# Shaping a minibinder against ribosomal protein bS20

The target is bS20, a protein of the small ribosomal subunit, here from the bacterial candidate phyla. Its binding site is a helical surface where arginines and lysines surround a strip of leucine, valine and threonine.

Target sequence: MPLLKSAKKALRQSVRRRTRNLTRKKAVRDVRIEIRKLVSQGKKKEAEALLPKAYKAFDKAAKRGVIKQNTAARLKSRLTKSLRTTK

Starting binder, 90 residues: GFEEYVSSIENLLEKAEKEYNSIDEDDEESKENALIDALIDMFELIVNSKYKEELYEIILKKVKERFGKSVSDDIIELQVKVVYDFVKSQ

Predicted complex (target, then binder):
Amino acid sequence: MPLLKSAKKALRQSVRRRTRNLTRKKAVRDVRIEIRKLVSQGKKKEAEALLPKAYKAFDKAAKRGVIKQNTAARLKSRLTKSLRTTK
Amino acid sequence: GFEEYVSSIENLLEKAEKEYNSIDEDDEESKENALIDALIDMFELIVNSKYKEELYEIILKKVKERFGKSVSDDIIELQVKVVYDFVKSQ
């Protein structure tokens, strides 16, 4: 039985939204893990080089509601502070 | 048949790659949607096929071949799996 054109459009938009939201979640998780790994290895300069990528991932995730705006702000602040206080 | 599915997949991917490359680099959302839309189209095509598991692997391989310079393999793997699972559940 063929789907109505409007139902098929809504389904497509739902798939787009879910896929993008999961992509944003992965980006936040991955960059946080990568920065923590570099810091644990004593590679502070390499970790600092990832800060723009991390901020972009946090902001994209917050824009889509995947994380809250104040969570994104707290993550940025904690990450920057962490790198400044490490030696 | 199987070969006709593979041919259709290749045609959809070629079209999606041209669209993806024609979109402004600053318009990341539209570029992302071009790939996701192609995945939806391909999986809607094959989801009821008896070859769907084999065709899934072919789609994954071909997406990595065509988009791997622009999208990391980890992201491609995530998006392919998420779209397939969503389409299959319908």
């Amino acid at each position: 039985m063929p789907l109505l054109k409007s139902a098929k459009k809504a389904l497509r938009q739902s798939v787009r939204r879910r896929t993008r939201n999961l992509t944003r979640k992965k980006a936040v998780r991955d960059v946080r893990i990568e920065i923590r790994k570099l810091v644990s290895q004593g590679k502070k300069k390499e970790a600092e080089a990832l800060l723009p990528k991390a901020y972009k991932a946090f902001d994209k995730a917050a824009k889509r509601g995947v994380i809250k705006q104040n969570t994104a702000a707290r993550l940025k602040s904690r990450l920057t502070k962490s790198l400044r206080t490490t030696k | 048949g199987f070969e006709e599915y593979v041919s259709s997949i290749e045609n959809l991917l070629e079209k999606a790659e041209k669209e993806y490359n024609s979109i402004d680099e600053d318009d990341e959302e539209s570029k992302e949607n071009a790939l996701i839309d192609a995945l939806i189209d391909m999986f809607e095509l094959i989801v009821n096929s008896k070859y769907k598991e084999e065709l899934y692997e072919i789609i994954l391989k071909k997406v990595k071949e065509r988009f791997g310079k622009s999208v990391s393999d980890d992201i491609i793997e995530l998006q392919v799996k998420v779209v397939y699972d969503f389409v299959k559940s319908q």

All binding effects are predicted from computed structures, and none has been measured. Each mutant is made from the best design so far, called the parent, and compared with it.

## The contact faces of binder helices 2 and 4

Are I75Y, V82I and Q90S likely to make the binder stickier?

Result: No, it is predicted to be less sticky. In the parent, Ile75 rests on target Thr23 and Lys26, Val82 on target Thr19 and Leu22, and Gln90 on target Leu11. The mutant cannot be placed reliably on the target, so its contacts offer no explanation.

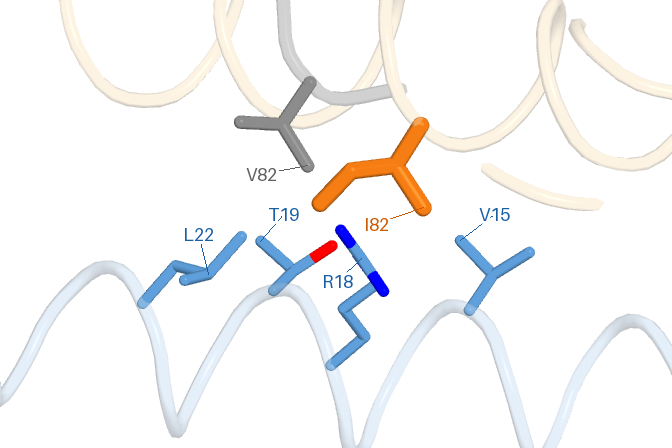
V82I beside target Val15, Arg18, Thr19 and Leu22, with the old side chain gray, the new one orange and target residues blue. These views use one predicted model apiece and draw its polar contacts as dashes; the text counts only contacts that most of the models share.

What is the predicted binding consequence of E28W with I36L?

Result: Decline. Binder Trp28 lies against target Arg24 and Lys60, giving up the glutamate's salt bridges to target Lys56 and Lys60. Binder Leu36 keeps the isoleucine's contacts with target Arg16 and Thr19, so the lost charge pairing seems the likelier cause.

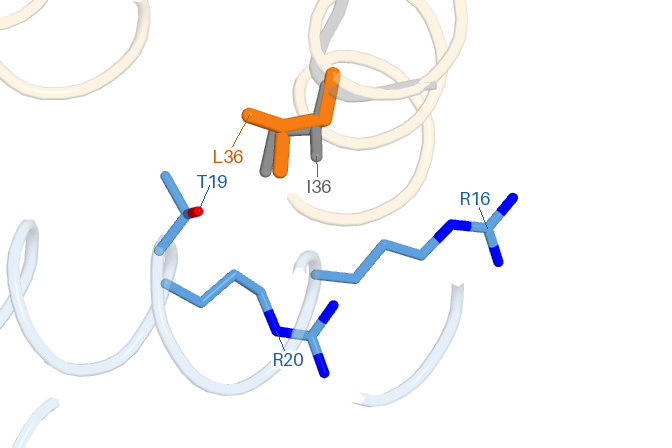
I36L beside target Arg16, Thr19 and Arg20.

How does a mutant with N33E, I36S and V83I compare with the parent?

Result: It probably underperforms, and no dependable bound arrangement emerges. The parent's Asn33 hydrogen-bonds to target Arg20, while its Ile36 and Val83 together cover target Val15, Arg16 and Thr19. A small, polar serine may leave part of that patch bare, but the replacements cannot be judged separately.

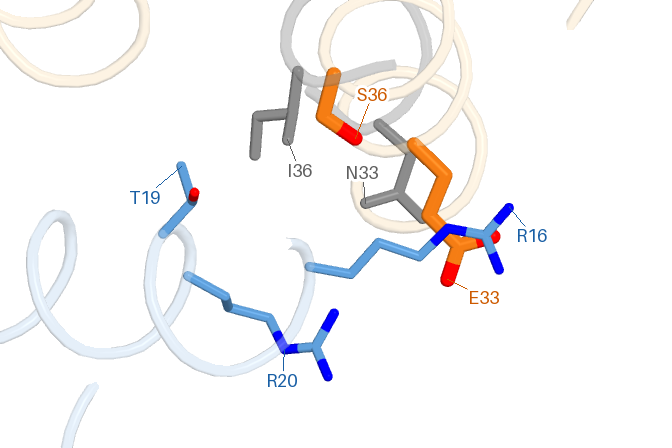
N33E and I36S beside target Arg16, Thr19 and Arg20.

True or false: with N33S and F86L, the binder no longer binds as well as the parent?

Result: False; it is predicted to bind better, and both replacements carry forward. Binder Ser33 keeps the hydrogen bond to target Arg20 without leaning on target Arg16. Binder Leu86 holds target Val15 and Arg18 but lacks the ring's reach to target Leu11 and Ser14. Smaller side chains may fit more comfortably here, though the contacts alone do not explain the gain.

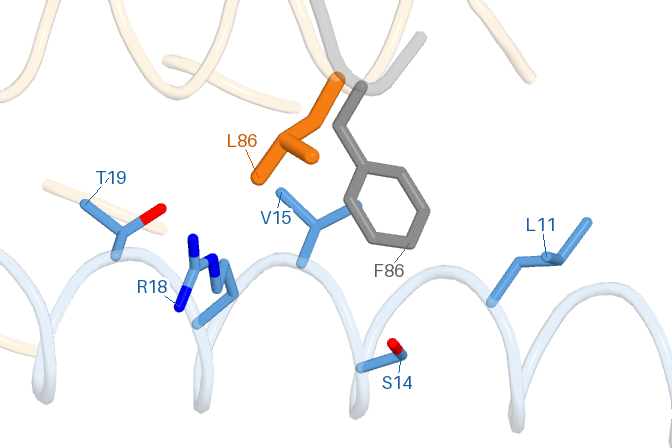
F86L beside target Leu11, Ser14, Val15, Arg18 and Thr19.

## Around target Arg20, Leu22 and Thr23

Do E29D and L78F help or hurt?

Result: They help predicted binding, and this mutant becomes the parent. Binder Asp29 keeps the salt bridge to target Arg20 and trades target Arg64 for Arg24 and Lys63. Binder Phe78 adds target Leu22 to the leucine's partners, Thr23 and Lys26. The broader ring plausibly covers more nonpolar surface, although either replacement could supply the gain.

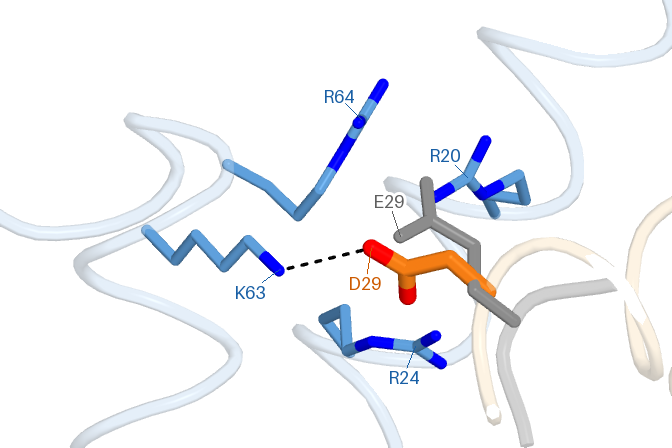
E29D among target Arg20, Arg24, Lys63 and Arg64.

Are D37L and F78T likely to make the binder stickier?

Result: No, weaker binding is expected. Binder Leu37 still touches target Arg12 and Arg16 but cannot form the aspartate's salt bridges with them. Binder Thr78 reaches only target Lys26, leaving Leu22 and Thr23. Losses in both charge pairing and nonpolar cover probably contribute.

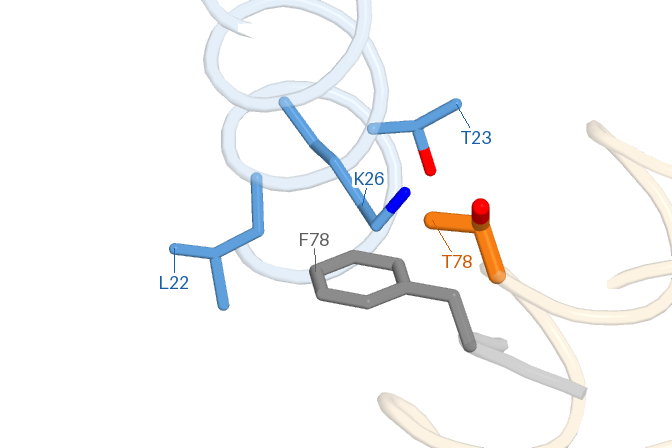
F78T beside target Leu22, Thr23 and Lys26.

What verdict describes the modeled effect of S33N with F78L on binding?

Result: Decline. Both replacements restore starting residues. Binder Asn33 rests on target Arg16 and lacks the serine's hydrogen bond to target Arg20, while binder Leu78 loses target Leu22. This agrees with the earlier gains without showing which position matters more.

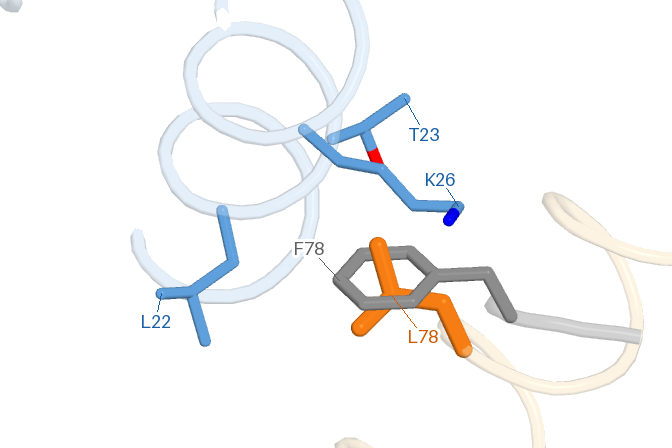
F78L beside target Leu22, Thr23 and Lys26.

How does the binder fare against the parent with Q79F and L86F?

Result: It probably underperforms by a wide margin. Binder Phe79 lies on target Thr19 and Thr23 but cannot make the glutamine's hydrogen bond to the latter. Binder Phe86 meets target Val15 and Arg18, just as leucine does. The lost bond and the bulk of two rings are plausible costs.

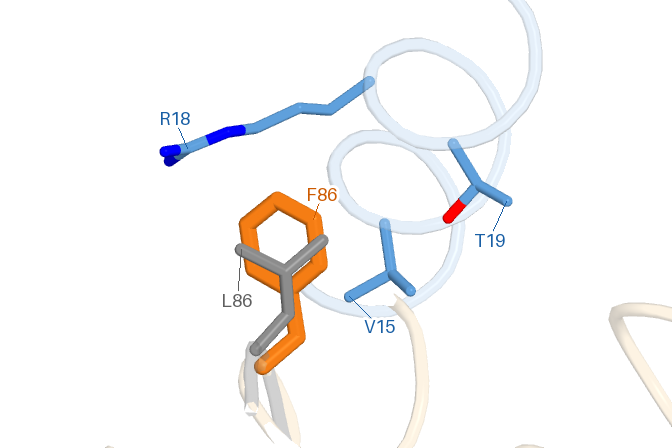
L86F beside target Val15, Arg18 and Thr19.

True or false: I36Y, I75Q and Q79T leave the binder weaker than the parent?

Result: True, it is predicted to bind less well. Binder Tyr36 keeps the isoleucine's contacts with target Arg16, Thr19 and Arg20. Binder Gln75 and Thr79, however, only graze the target, losing the packing and the hydrogen bond at target Thr23. Threonine may be too short to stand in for glutamine.

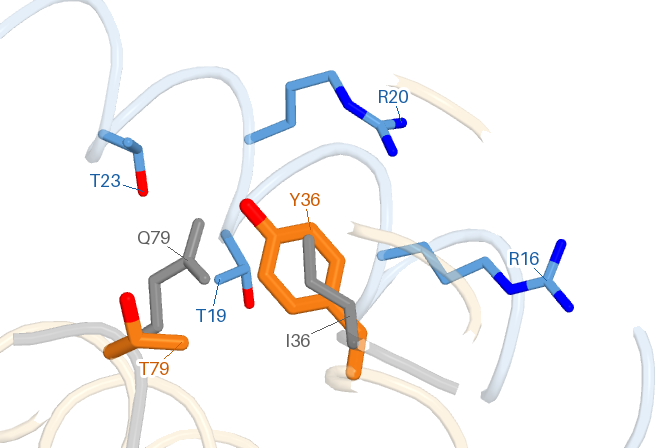
I36Y and Q79T beside target Arg16, Thr19, Arg20 and Thr23.

## The rim of the interface and the strip within it

Do D41E, F43A and I75L help or hurt?

Result: They help, by prediction, and all three pass into the new parent. Binder Glu41 loses the aspartate's salt bridge to target Arg12, against which binder Glu44 now packs. Binder position 43 has no lasting target contact before or after, and Leu75 merely brushes target Thr23 and Lys26, where isoleucine rests on Thr23. These contacts do not account for the improvement.

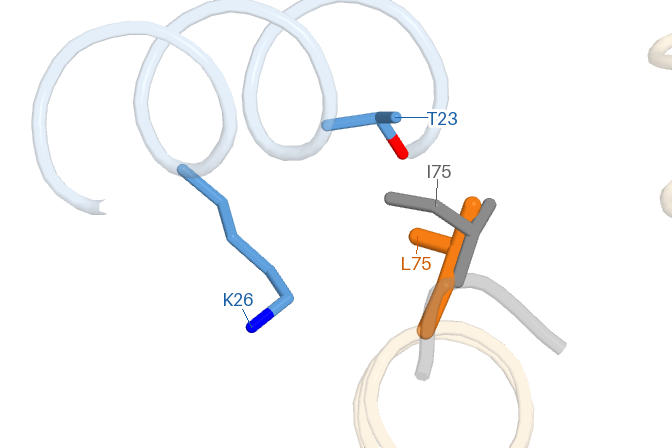
I75L beside target Thr23 and Lys26.

Is a mutant with E28Q, V82K and L86S likely to be stickier?

Result: No, it is predicted to be far less sticky. Neutral binder Gln28 forfeits the salt bridges to target Lys56 and Lys60. Binder Lys82 gives up the valine's packing on target Thr19 and Leu22 and brings a positive charge near target Arg18, which probably repels it. The binder shifts, and its Ser86 meets target Leu11 instead of Val15 and Arg18.

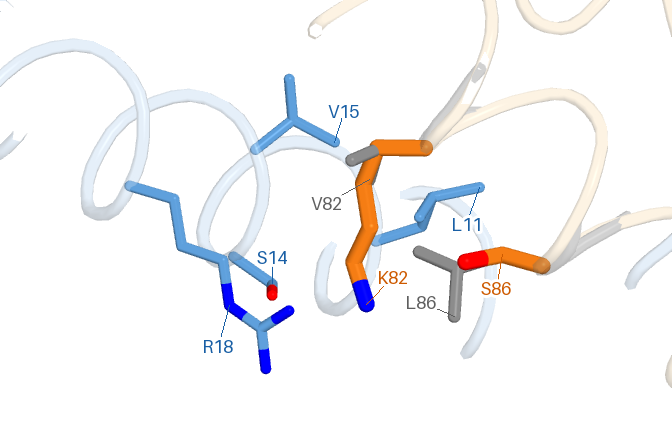
V82K and L86S near target Leu11, Ser14, Val15 and Arg18, with the old binder laid onto the new pose.

What are E32I and Q90E expected to do to binding?

Result: Decline, and a large one. Binder Ile32 hardly reaches target Arg20 and Arg24, both salt-bridged by the glutamate, and binder Asp29 also loses target Arg20. Binder Glu90 stays on target Leu11 and gains a salt bridge to target Arg18, which apparently cannot make up for the disrupted cluster.

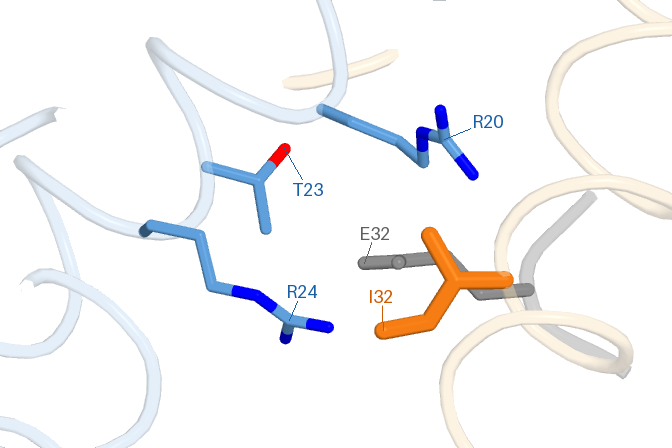
E32I beside target Arg20, Thr23 and Arg24.

How does a mutant carrying D37Q and F78M measure up to the parent?

Result: It probably falls far short. Binder Gln37 offers target Arg16 a neutral hydrogen bond in place of a salt bridge. Binder Met78 keeps target Lys26 but exchanges target Leu22 for Thr23. Both the charge and the rigid ring may matter.

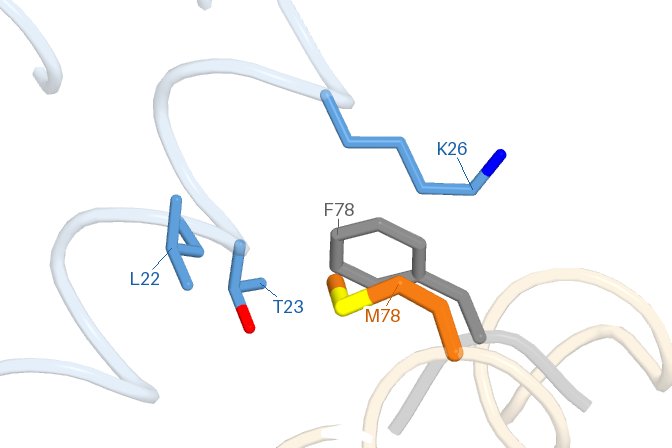
F78M beside target Leu22, Thr23 and Lys26.

True or false: with E32M and L86F, the binder holds the target less well than the parent does?

Result: True, predicted binding is much weaker. Binder Met32 settles on target Thr19, and the salt bridges to target Arg20 and Arg24 vanish from this position. The binder moves, with its Phe86 on target Leu3, Ala7 and Leu11 rather than Val15 and Arg18. The parent's Glu32 may help keep the helices aligned.

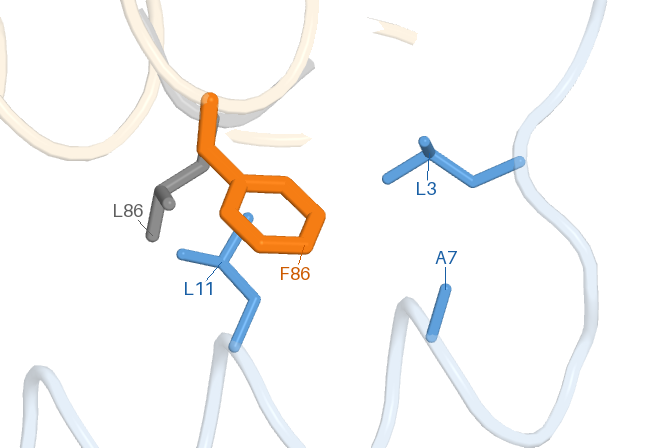
L86F near target Leu3, Ala7 and Leu11, with the old binder laid onto the new pose.

## The nonpolar center and its charged neighbors

Do I36H and V82G help or hurt?

Result: They hurt predicted binding badly, and the binder changes position. Its His36 keeps target Thr19 but loses Arg16 and Arg20. Binder Gly82 has no side chain to lay on target Thr19 and Leu22. Glycine also tends to loosen helices, which could add to the cost of the lost packing.

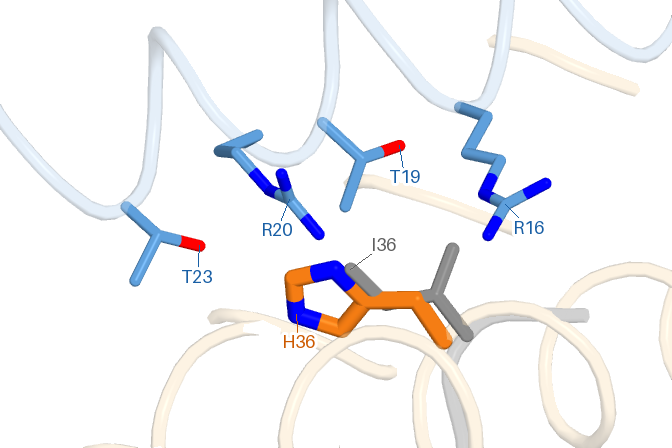
I36H beside target Arg16, Thr19, Arg20 and Thr23.

Are L39I and F78L likely to make the binder stickier?

Result: No, it is expected to be much less sticky. Binder Leu78 retains target Lys26 but loses Leu22, and the salt bridge from binder Asp74 to target Lys26 disappears. Binder position 39 makes no stable target contact with either side chain. That points toward the missing ring, although Ile39 could disturb the binder's own packing.

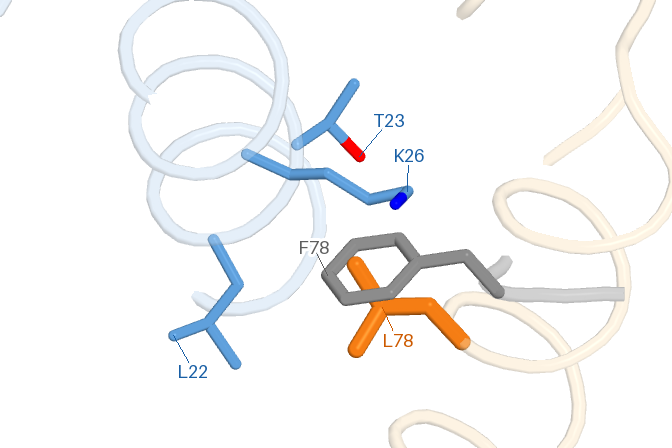
F78L beside target Leu22, Thr23 and Lys26.

Which word sums up the predicted binding effect of E28K with Q79M?

Result: Decline, a steep one. Binder Lys28 makes no lasting contact, as might be expected of a positive charge replacing the partner of target Lys56 and Lys60. Binder Met79 only skims target Thr23, without the glutamine's hydrogen bond. Either loss could be responsible.

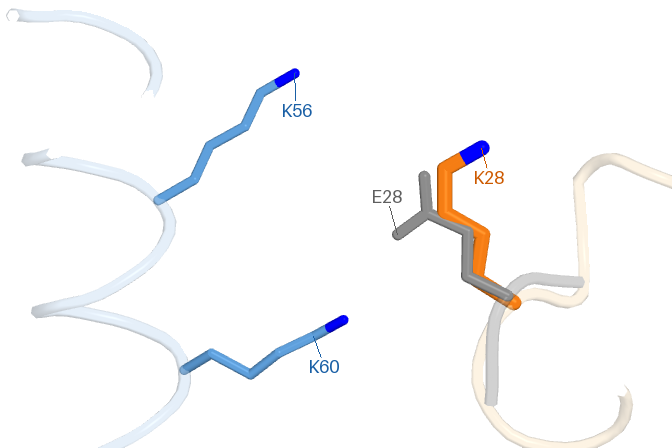
E28K near target Lys56 and Lys60.

How does the binder compare with the parent after D29V, F78L and Q79H?

Result: It probably performs far worse. Binder Val29 loses the salt bridges to target Arg20 and Arg24 and just grazes target Arg16. Binder Leu78 lies on target Thr19 and Leu22, away from Lys26, and binder His79 rests on target Thr19 with no hydrogen bond to Thr23. The whole binder shifts and its Glu28 loses both lysine partners, suggesting that these contacts depend on one another.

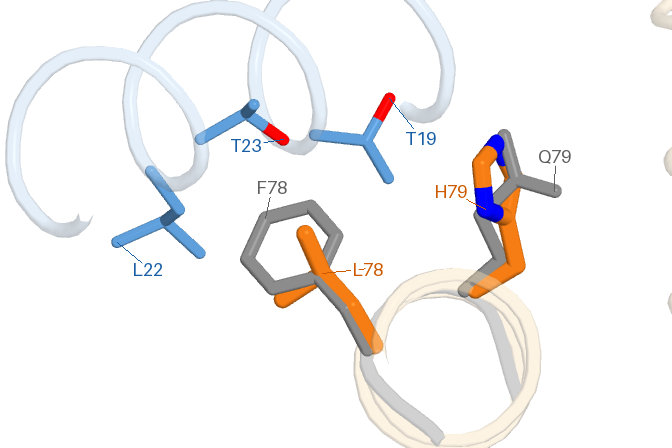
F78L and Q79H near target Thr19, Leu22 and Thr23, with the old binder laid onto the new pose.

## The interface as a whole

The best design carries E29D, N33S, D41E, F43A, I75L, L78F and F86L. It is predicted to bind far better than the starting binder, through a confidently modeled interface.

Final sequence: GFEEYVSSIENLLEKAEKEYNSIDEDDEDSKESALIDALIEMAELIVNSKYKEELYEIILKKVKERFGKSVSDDLIEFQVKVVYDLVKSQ

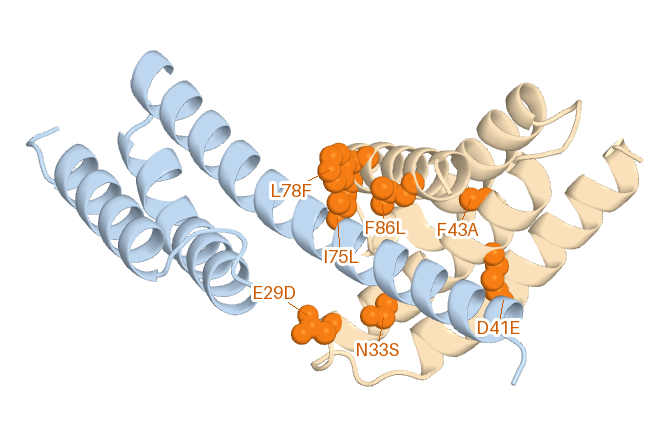
The final complex, with the target pale blue, the binder pale orange and side chains that differ from the start as orange spheres.

What does this target want from a binder? Every mutant combines replacements, so preferences at single positions are inferences.

Along binder helix 2, the predictions favor acidic side chains facing the target's positive charges: Glu28 for target Lys56 and Lys60, Asp29 and Glu32 for target Arg20 and Arg24, and Asp37 for target Arg16. Binder Glu44, never varied, pairs with target Arg12. Among these acids, a small Ser33 hydrogen-bonds to target Arg20, and the nonpolar Ile36 and Ile40 cover the surface around target Val15, Arg16 and Thr19.

Along binder helix 4, they favor a close fit to the uncharged strip: an aromatic Phe78 on target Leu22 and Lys26, a polar Gln79 bonded to target Thr23, a compact Val82 on target Thr19 and Leu22, and a medium-sized Leu86 on target Val15 and Arg18.

The predictions disfavor designs that neutralize the binder's acids at 28, 29, 32 or 37, put lysine at 28 or 82, give up the ring at 78 or the hydrogen bond at 79, restore phenylalanine at 86, or strip nonpolar packing from 36 and 82.